# Editing a minibinder against an actinomycete integrase

The target was a site-specific integrase from Actinomycetes, possibly a single domain of it, and the starting design was a 65-residue, three-helix minibinder. All structures and outcomes here are computed, and none has been checked by experiment.

Target: MHVQAVKTGGIVSSVVLVGPDGEPVPPVTRFLRYVLDSGRSPNTALAYGYDLRLVFEFFAERGIDWREFRPSLALELLGWLRRRPVRGPAQRLGLSSVGSGGWLLAPASVARVLAAVWSFYDWAIVAELVTGENPMRRPRDVALAMVAERHRPFMGNASR

Starting design: SEEELKRKLLAIYLIAFFYRRKERGRPVPPEVDAVYNKAFADFDKTGEVPEEDRDYLVKWVEKNR

Co-folded model of the target and the binder:
């Protein structure tokens, strides 16, 4: 997959994620249109394009339907991103290697990809392409329960 | 284990939350940012976030969403 900026009169007018068949990847390309139409810069849309390319390559490699993304897959994606060799961007428009060592993504780039997933599924829910809660938000409820359990001193000891 | 899975998913949630907040120009106090950066570095190196740092960050996130 590769990211392509479409220019009109020398100005970036759209950003497209192109699949291995040479066709646009529809949900990502629609999201990138939304980003531009929201008044965000072309560079912001390009950055989302590069990040979501990695996510959709992960989906393709694992045979995952992007509409069925769930929180456990975010953990698998993280592991895949951390072990993934960084390839030179010779054929990938505007993608640069992260880290001068040349073969792994820097931690900050992994964080950026996870943040892009969050923003993409926020949009996909509003666009009615997926139902339910954003899979990136769902771990919060588990966390709140874990914290609340540890800060409940009252239940077992009322003797004063 | 289920508890280990939950801890790792929570770390991913916090990483994505703080990155998005900074990207959108929303404030993160320096003391909170320092705890986040330590937690992220620890998770990157060990696969774990110290429980104390995790609980601090979660409480802050809930008050400042």

The binder's first helix lay across a largely hydrophobic patch that included target Leu75, Leu78, Leu114 and Trp118. Its second helix met target Arg82 and Pro107, while its third reached the stretch from target Arg140 to His151. Each new design was built on the incumbent, the best so far, and compared with it.

## 1. Positions 10, 23 and 62

The first design changed leucine 10 to proline, glutamate 23 to tyrosine and glutamate 62 to asparagine. Leu10 had touched target Ala143, Glu23 had grazed target Arg40 and Tyr48, and Glu62 had formed a salt bridge with target Arg140.

Predicted affinity was far lower, and no reliable binding arrangement emerged. Proline may have disrupted the first helix, and asparagine cannot keep a salt bridge.

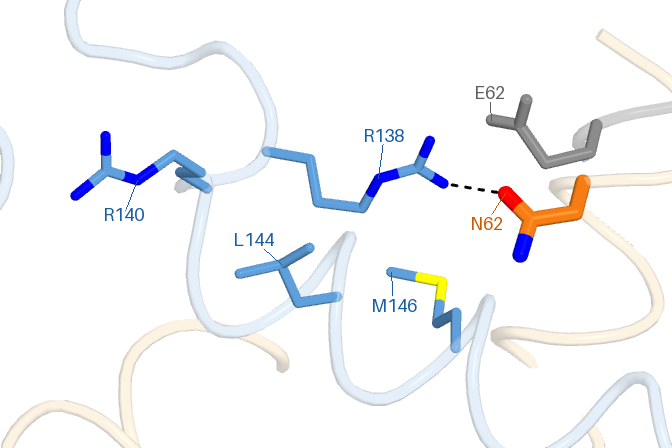
Glutamate 62 to asparagine near target Arg138, Arg140 and Leu144, with the old side chain gray, the new one orange and target residues blue. Throughout, dashed lines are the polar contacts of just the one model drawn; the discussion ignores those that don't recur across predictions.

## 2. Positions 12, 55 and 65

Next came isoleucine 12 to tryptophan, aspartate 55 to methionine and arginine 65 to tryptophan. Ile12 had nestled among target Ala74, Leu75, Leu78 and Leu114. Asp55 had touched target Val147, and Arg65 had sat near the like-charged target Arg140.

The result was a large predicted loss, with the binder's placement uncertain. Tryptophan may be too bulky for the hollow around position 12.

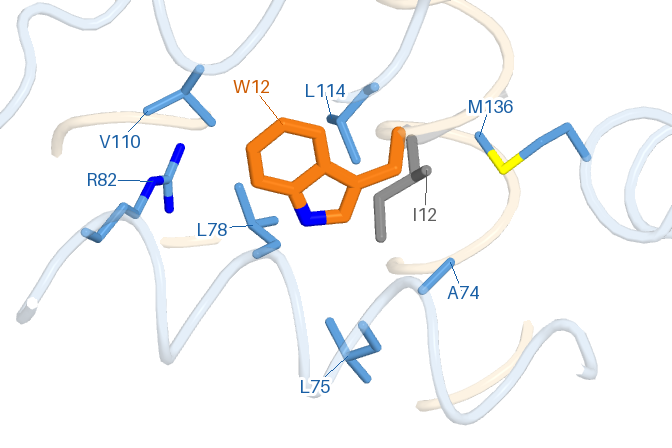
Isoleucine 12 to tryptophan, overlaid on the earlier pose, with target Leu75, Leu78 and Leu114.

## 3. Position 13

A single edit took tyrosine 13 to glutamine, replacing a first-helix ring that had rested against target Trp118, Arg137 and Arg140.

This design came out far behind in the prediction. Gln13 touched target Met136 and Pro139 instead, and binder Glu51 lost its salt bridge to target Arg150. The ring had probably helped steady this arrangement.

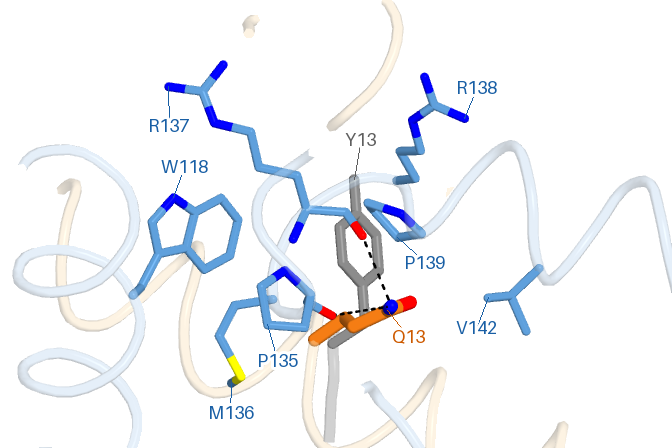
Tyrosine 13 to glutamine beside target Trp118, Met136 and Pro139.

## 4. Positions 9, 20 and 40

The edits were leucine 9 to asparagine, arginine 20 to serine and phenylalanine 40 to methionine. Leu9 had contacted target Pro71 and Pro139, and Phe40 target Pro107 and Ala111. Arg20 had made a hydrogen bond to target Ser119 and a salt bridge to target Asp122.

Together they were expected to reduce affinity sharply, and the complex could not be modelled reliably. Serine is probably too short to reach arginine's partners, and asparagine is a poor substitute for a greasy leucine.

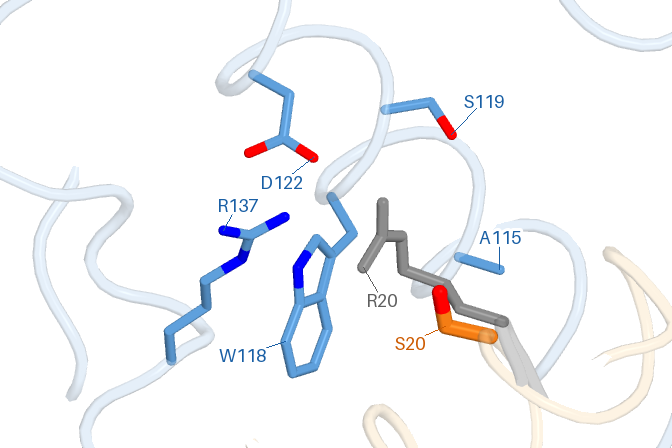
Arginine 20 to serine near target Trp118, Ser119 and Asp122.

## 5. Position 45

On the second helix, the change was lysine 45 to tyrosine. Lys45 had no consistent contact with the target.

Predicted affinity was lower. Tyr45 also stayed clear of the target, so the contacts offer no explanation.

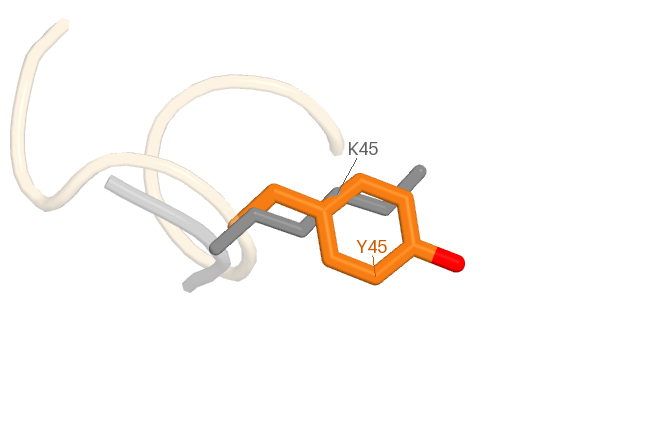
Lysine 45 to tyrosine, with no target residue near enough to draw.

## 6. Positions 19, 40 and 58

This design combined tyrosine 19 to tryptophan, phenylalanine 40 to leucine and valine 58 to glutamine. Tyr19 had covered target Ala111, Arg112 and Ala115, next to Phe40's patch at target Pro107 and Ala111. Val58 had met target Ala143 and Val147.

It was far inferior by the score and had no dependable placement. Resizing both rings around target Ala111 may have spoiled the fit.

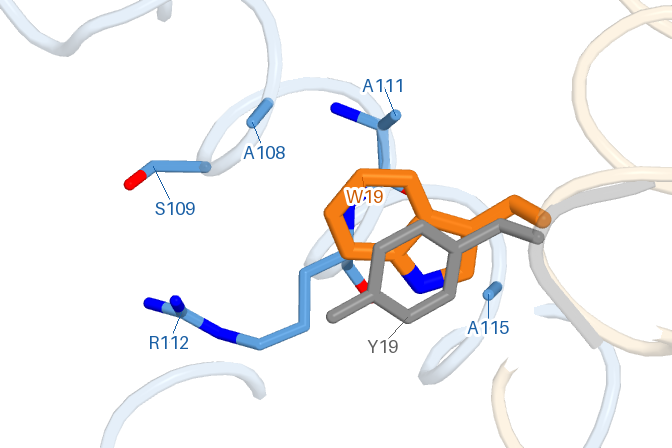
Tyrosine 19 to tryptophan, overlaid on the earlier pose, with target Ala111, Arg112 and Ala115.

## 7. Position 17

Here the only edit was phenylalanine 17 to alanine, in the first helix. Phe17 had leaned on target Trp118.

The design came out ahead in the prediction and became the incumbent. Ala17 still touched target Trp118, but the binder moved. Its Leu10, Ile12 and Tyr13 picked up target Pro139, Met136 and Arg138 respectively, and its Arg24 no longer sat near the like-charged target Arg40. Removing the ring may have let the helix settle more comfortably.

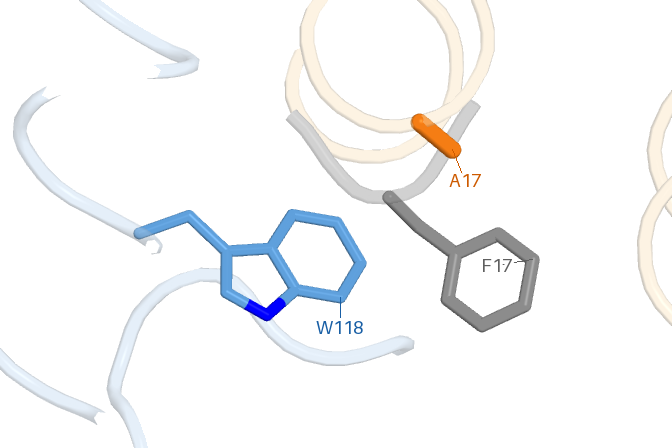
Phenylalanine 17 to alanine beside target Trp118.

## 8. Position 13

Tyrosine 13 to glutamine was tried again, now alongside Ala17. In the incumbent, Tyr13 touched target Trp118, Arg137, Arg138 and Pro139.

A large predicted loss followed, leaving the binding arrangement unresolved. The ring apparently still mattered in this setting.

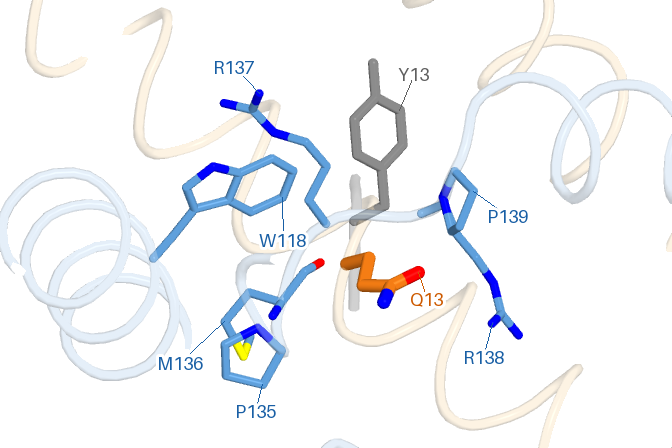
Tyrosine 13 to glutamine with target Trp118 and the loop from Pro135 to Pro139.

## 9. Positions 12, 16 and 65

The edits were isoleucine 12 to methionine, alanine 16 to valine and arginine 65 to glutamine. Ile12 had touched target Ala74, Leu75, Leu78 and Met136, and Ala16 target Leu114 and Trp118. Arg65 by now had no lasting contact.

Predicted affinity was higher, and all three edits were carried forward. Met12 added target Leu114, Val16 added target Ala115 and Met136, and Gln65 remained free. Flexible methionine and modestly larger valine plausibly filled the hydrophobic patch better, though neither was tested alone.

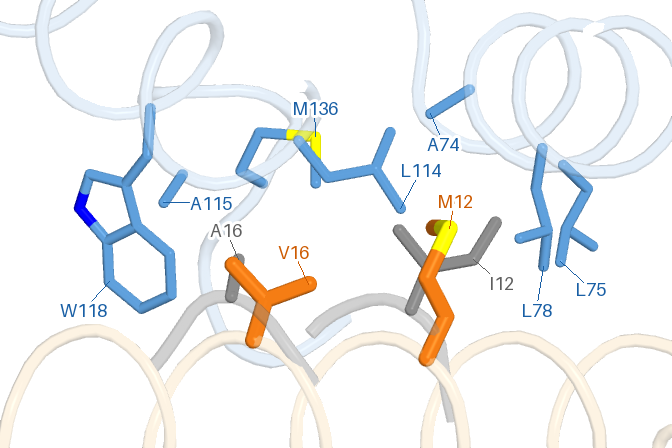
Isoleucine 12 to methionine and alanine 16 to valine among target Leu78, Leu114, Trp118 and Met136.

## 10. Positions 4, 12 and 40

This design carried glutamate 4 to glutamine, methionine 12 to phenylalanine and phenylalanine 40 to tyrosine. Glu4 had no regular partner, Met12 lay in the hollow by target Leu78 and Leu114, and Phe40 touched target Pro107.

It fell far behind in the prediction, without a trustworthy model of the complex. As with tryptophan earlier, a rigid ring at position 12 may not have fitted.

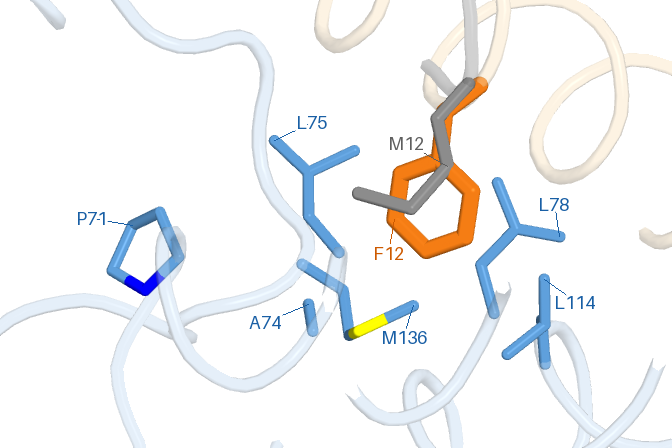
Methionine 12 to phenylalanine among target Leu75, Leu78, Leu114 and Met136.

## 11. Positions 1, 43 and 62

The changes were serine 1 to tyrosine, phenylalanine 43 to tyrosine and glutamate 62 to tryptophan. Ser1 had been essentially free, Phe43 had rested on target Leu78, and Glu62 now paired with target Arg138.

Predicted affinity was much lower, and the binder's position was unclear. Losing the charge pair, or putting a hydroxyl beside target Leu78, could have contributed.

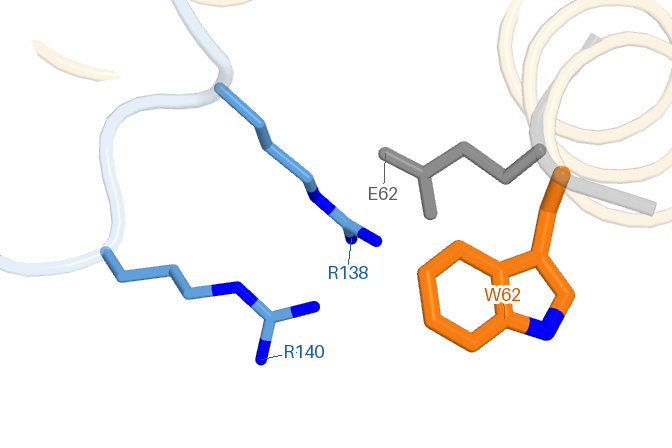
Glutamate 62 to tryptophan, overlaid on the earlier pose, with target Arg138 and Arg140.

## 12. Positions 5, 40 and 43

Next were leucine 5 to phenylalanine, phenylalanine 40 to lysine and phenylalanine 43 to isoleucine. Leu5 had only brushed target Leu75, Met146 and Glu149, while the two rings had met target Pro107 and Leu78 respectively.

The design was markedly inferior by the score and found no convincing placement. Removing both rings probably weakened the second helix's hydrophobic face.

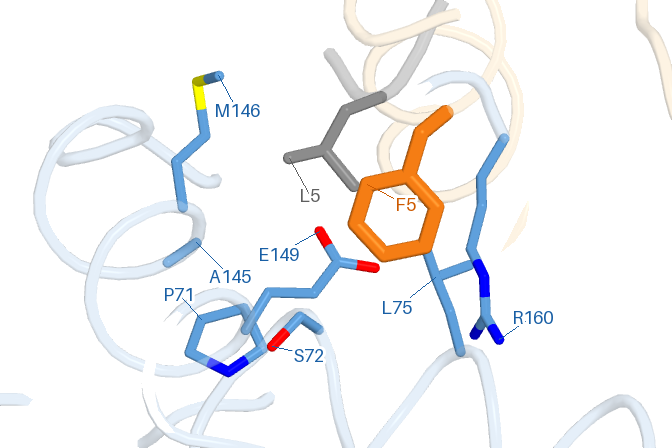
Leucine 5 to phenylalanine, overlaid on the earlier pose, near target Leu75, Met146 and Glu149.

## 13. Positions 4, 23 and 40

This design joined glutamate 4 to aspartate, glutamate 23 to methionine and phenylalanine 40 to tyrosine. Neither glutamate had a persistent contact, and Phe40 lay against target Pro107.

The prediction showed a large loss. The binder shifted, Met23 grazed target Arg40 and Thr44, and Tyr40 gained a hydrogen bond to the backbone of target Pro107. These contacts do not explain the drop, but they show that an added hydrogen bond need not mean a better design.

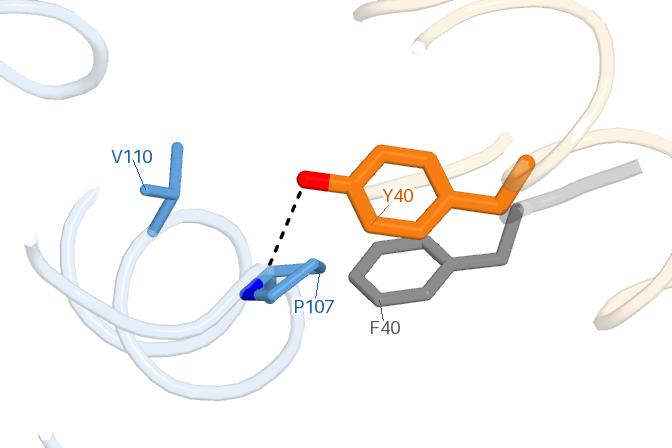
Phenylalanine 40 to tyrosine near target Pro107 and Val110, with the old binder overlaid on the new pose.

## 14. Positions 13, 19 and 62

The edits were tyrosine 13 to glutamine, tyrosine 19 to phenylalanine and glutamate 62 to aspartate. Tyr13 had touched target Trp118, Arg137 and Arg138, and Tyr19 target Ala111, Arg112 and Ala115. Glu62 had formed a salt bridge with target Arg138.

The combination was expected to enhance affinity and became the incumbent. Gln13 hydrogen-bonded to the backbone of target Pro135, Phe19 traded target Ala115 for Ala108, and Asp62 kept the salt bridge. Binder Arg20 lost its bridge to target Asp122.

Glutamine 13 had twice brought large predicted losses on its own. The inherited Met12 and Val16 may have positioned it better, or the accompanying edits may have supplied the gain.

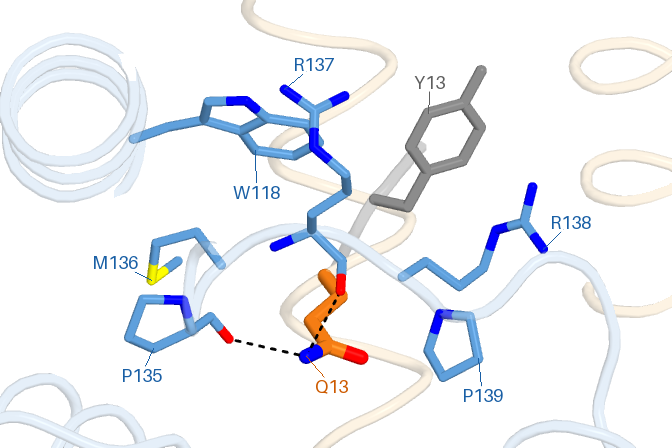
Tyrosine 13 to glutamine beside target Pro135, Met136, Arg137 and Arg138.

## 15. Positions 13, 16 and 40

This design made glutamine 13 to glutamate, valine 16 to tyrosine and phenylalanine 40 to tryptophan. Gln13 had bonded to the backbone of target Pro135, Val16 had sat among target Leu114, Ala115, Trp118 and Met136, and Phe40 had covered target Pro107 and Ala111.

Predicted affinity was far lower, with no credible arrangement found. Glutamate's charged side chain cannot donate glutamine's hydrogen bond, and the larger rings may have crowded the interface.

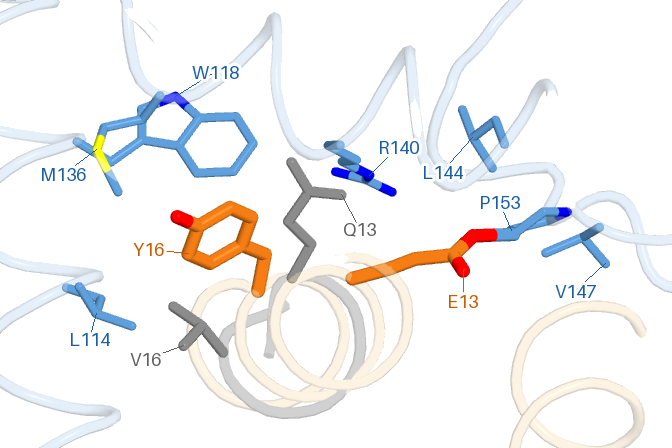
Glutamine 13 to glutamate and valine 16 to tyrosine, with target Leu114, Trp118 and Met136.

## 16. Positions 17, 20 and 40

The edits were alanine 17 to valine, arginine 20 to methionine and phenylalanine 40 to tyrosine. Ala17 and Arg20 had both touched target Trp118, and Arg20 had hydrogen-bonded to target Ser119. Phe40 had met target Pro107 and Ala111.

This design came out far behind in the prediction. Met20 kept only target Ala115, and although Tyr40 again bonded to the backbone of target Pro107, the binder moved and Gln13 lost its hydrogen bond. Added bulk at position 17 or the loss of arginine's anchoring may have unseated the first helix.

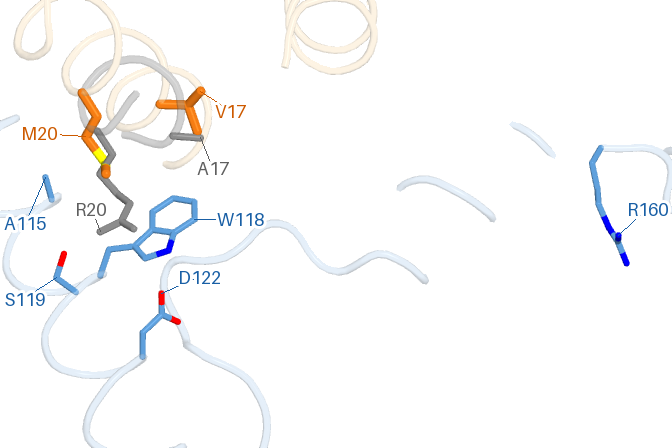
Arginine 20 to methionine and alanine 17 to valine near target Ala115, Trp118 and Ser119.

## What this target wants

Design 14 was the overall best, far ahead of the start in the prediction and with a confidently modelled interface. It carried Met12, Gln13, Val16, Ala17, Phe19, Asp62 and Gln65.

Final design: SEEELKRKLLAMQLIVAFFRRKERGRPVPPEVDAVYNKAFADFDKTGEVPEEDRDYLVKWVDKNQ

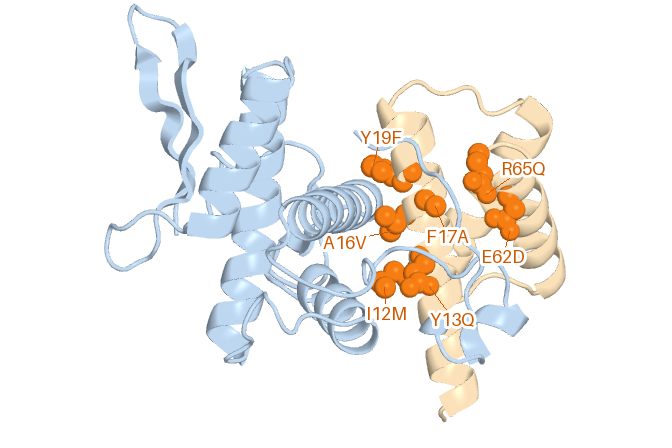
The final complex, with the target pale blue, the binder pale orange and the side chains that differ from the start as orange spheres.

The predictions favor a closely fitted first helix: leucine at 9, flexible methionine at 12 and compact valine at 16 against the target's hydrophobic patch, with phenylalanine at 19 over target Ala111. They favor a small residue at 17 beside target Trp118, the only improvement traced to a single edit. On the second helix, phenylalanines at 40 and 43 cover target Pro107 and Leu78.

Around that core, the favored polar contacts are binder Arg20 with target Ser119, binder Asp44 with target Arg82, and an acid at 62 with target Arg138. Glutamine at 13 can bond to the backbone of target Pro135, but was favored only in the company of the later edits.

The predictions argue against rings at 12 or 16, proline in the first helix, replacing Phe40 or Phe43, and removing the charge at 20 or 62. Each of those changes came bundled with others, so they are cautions rather than firm rules.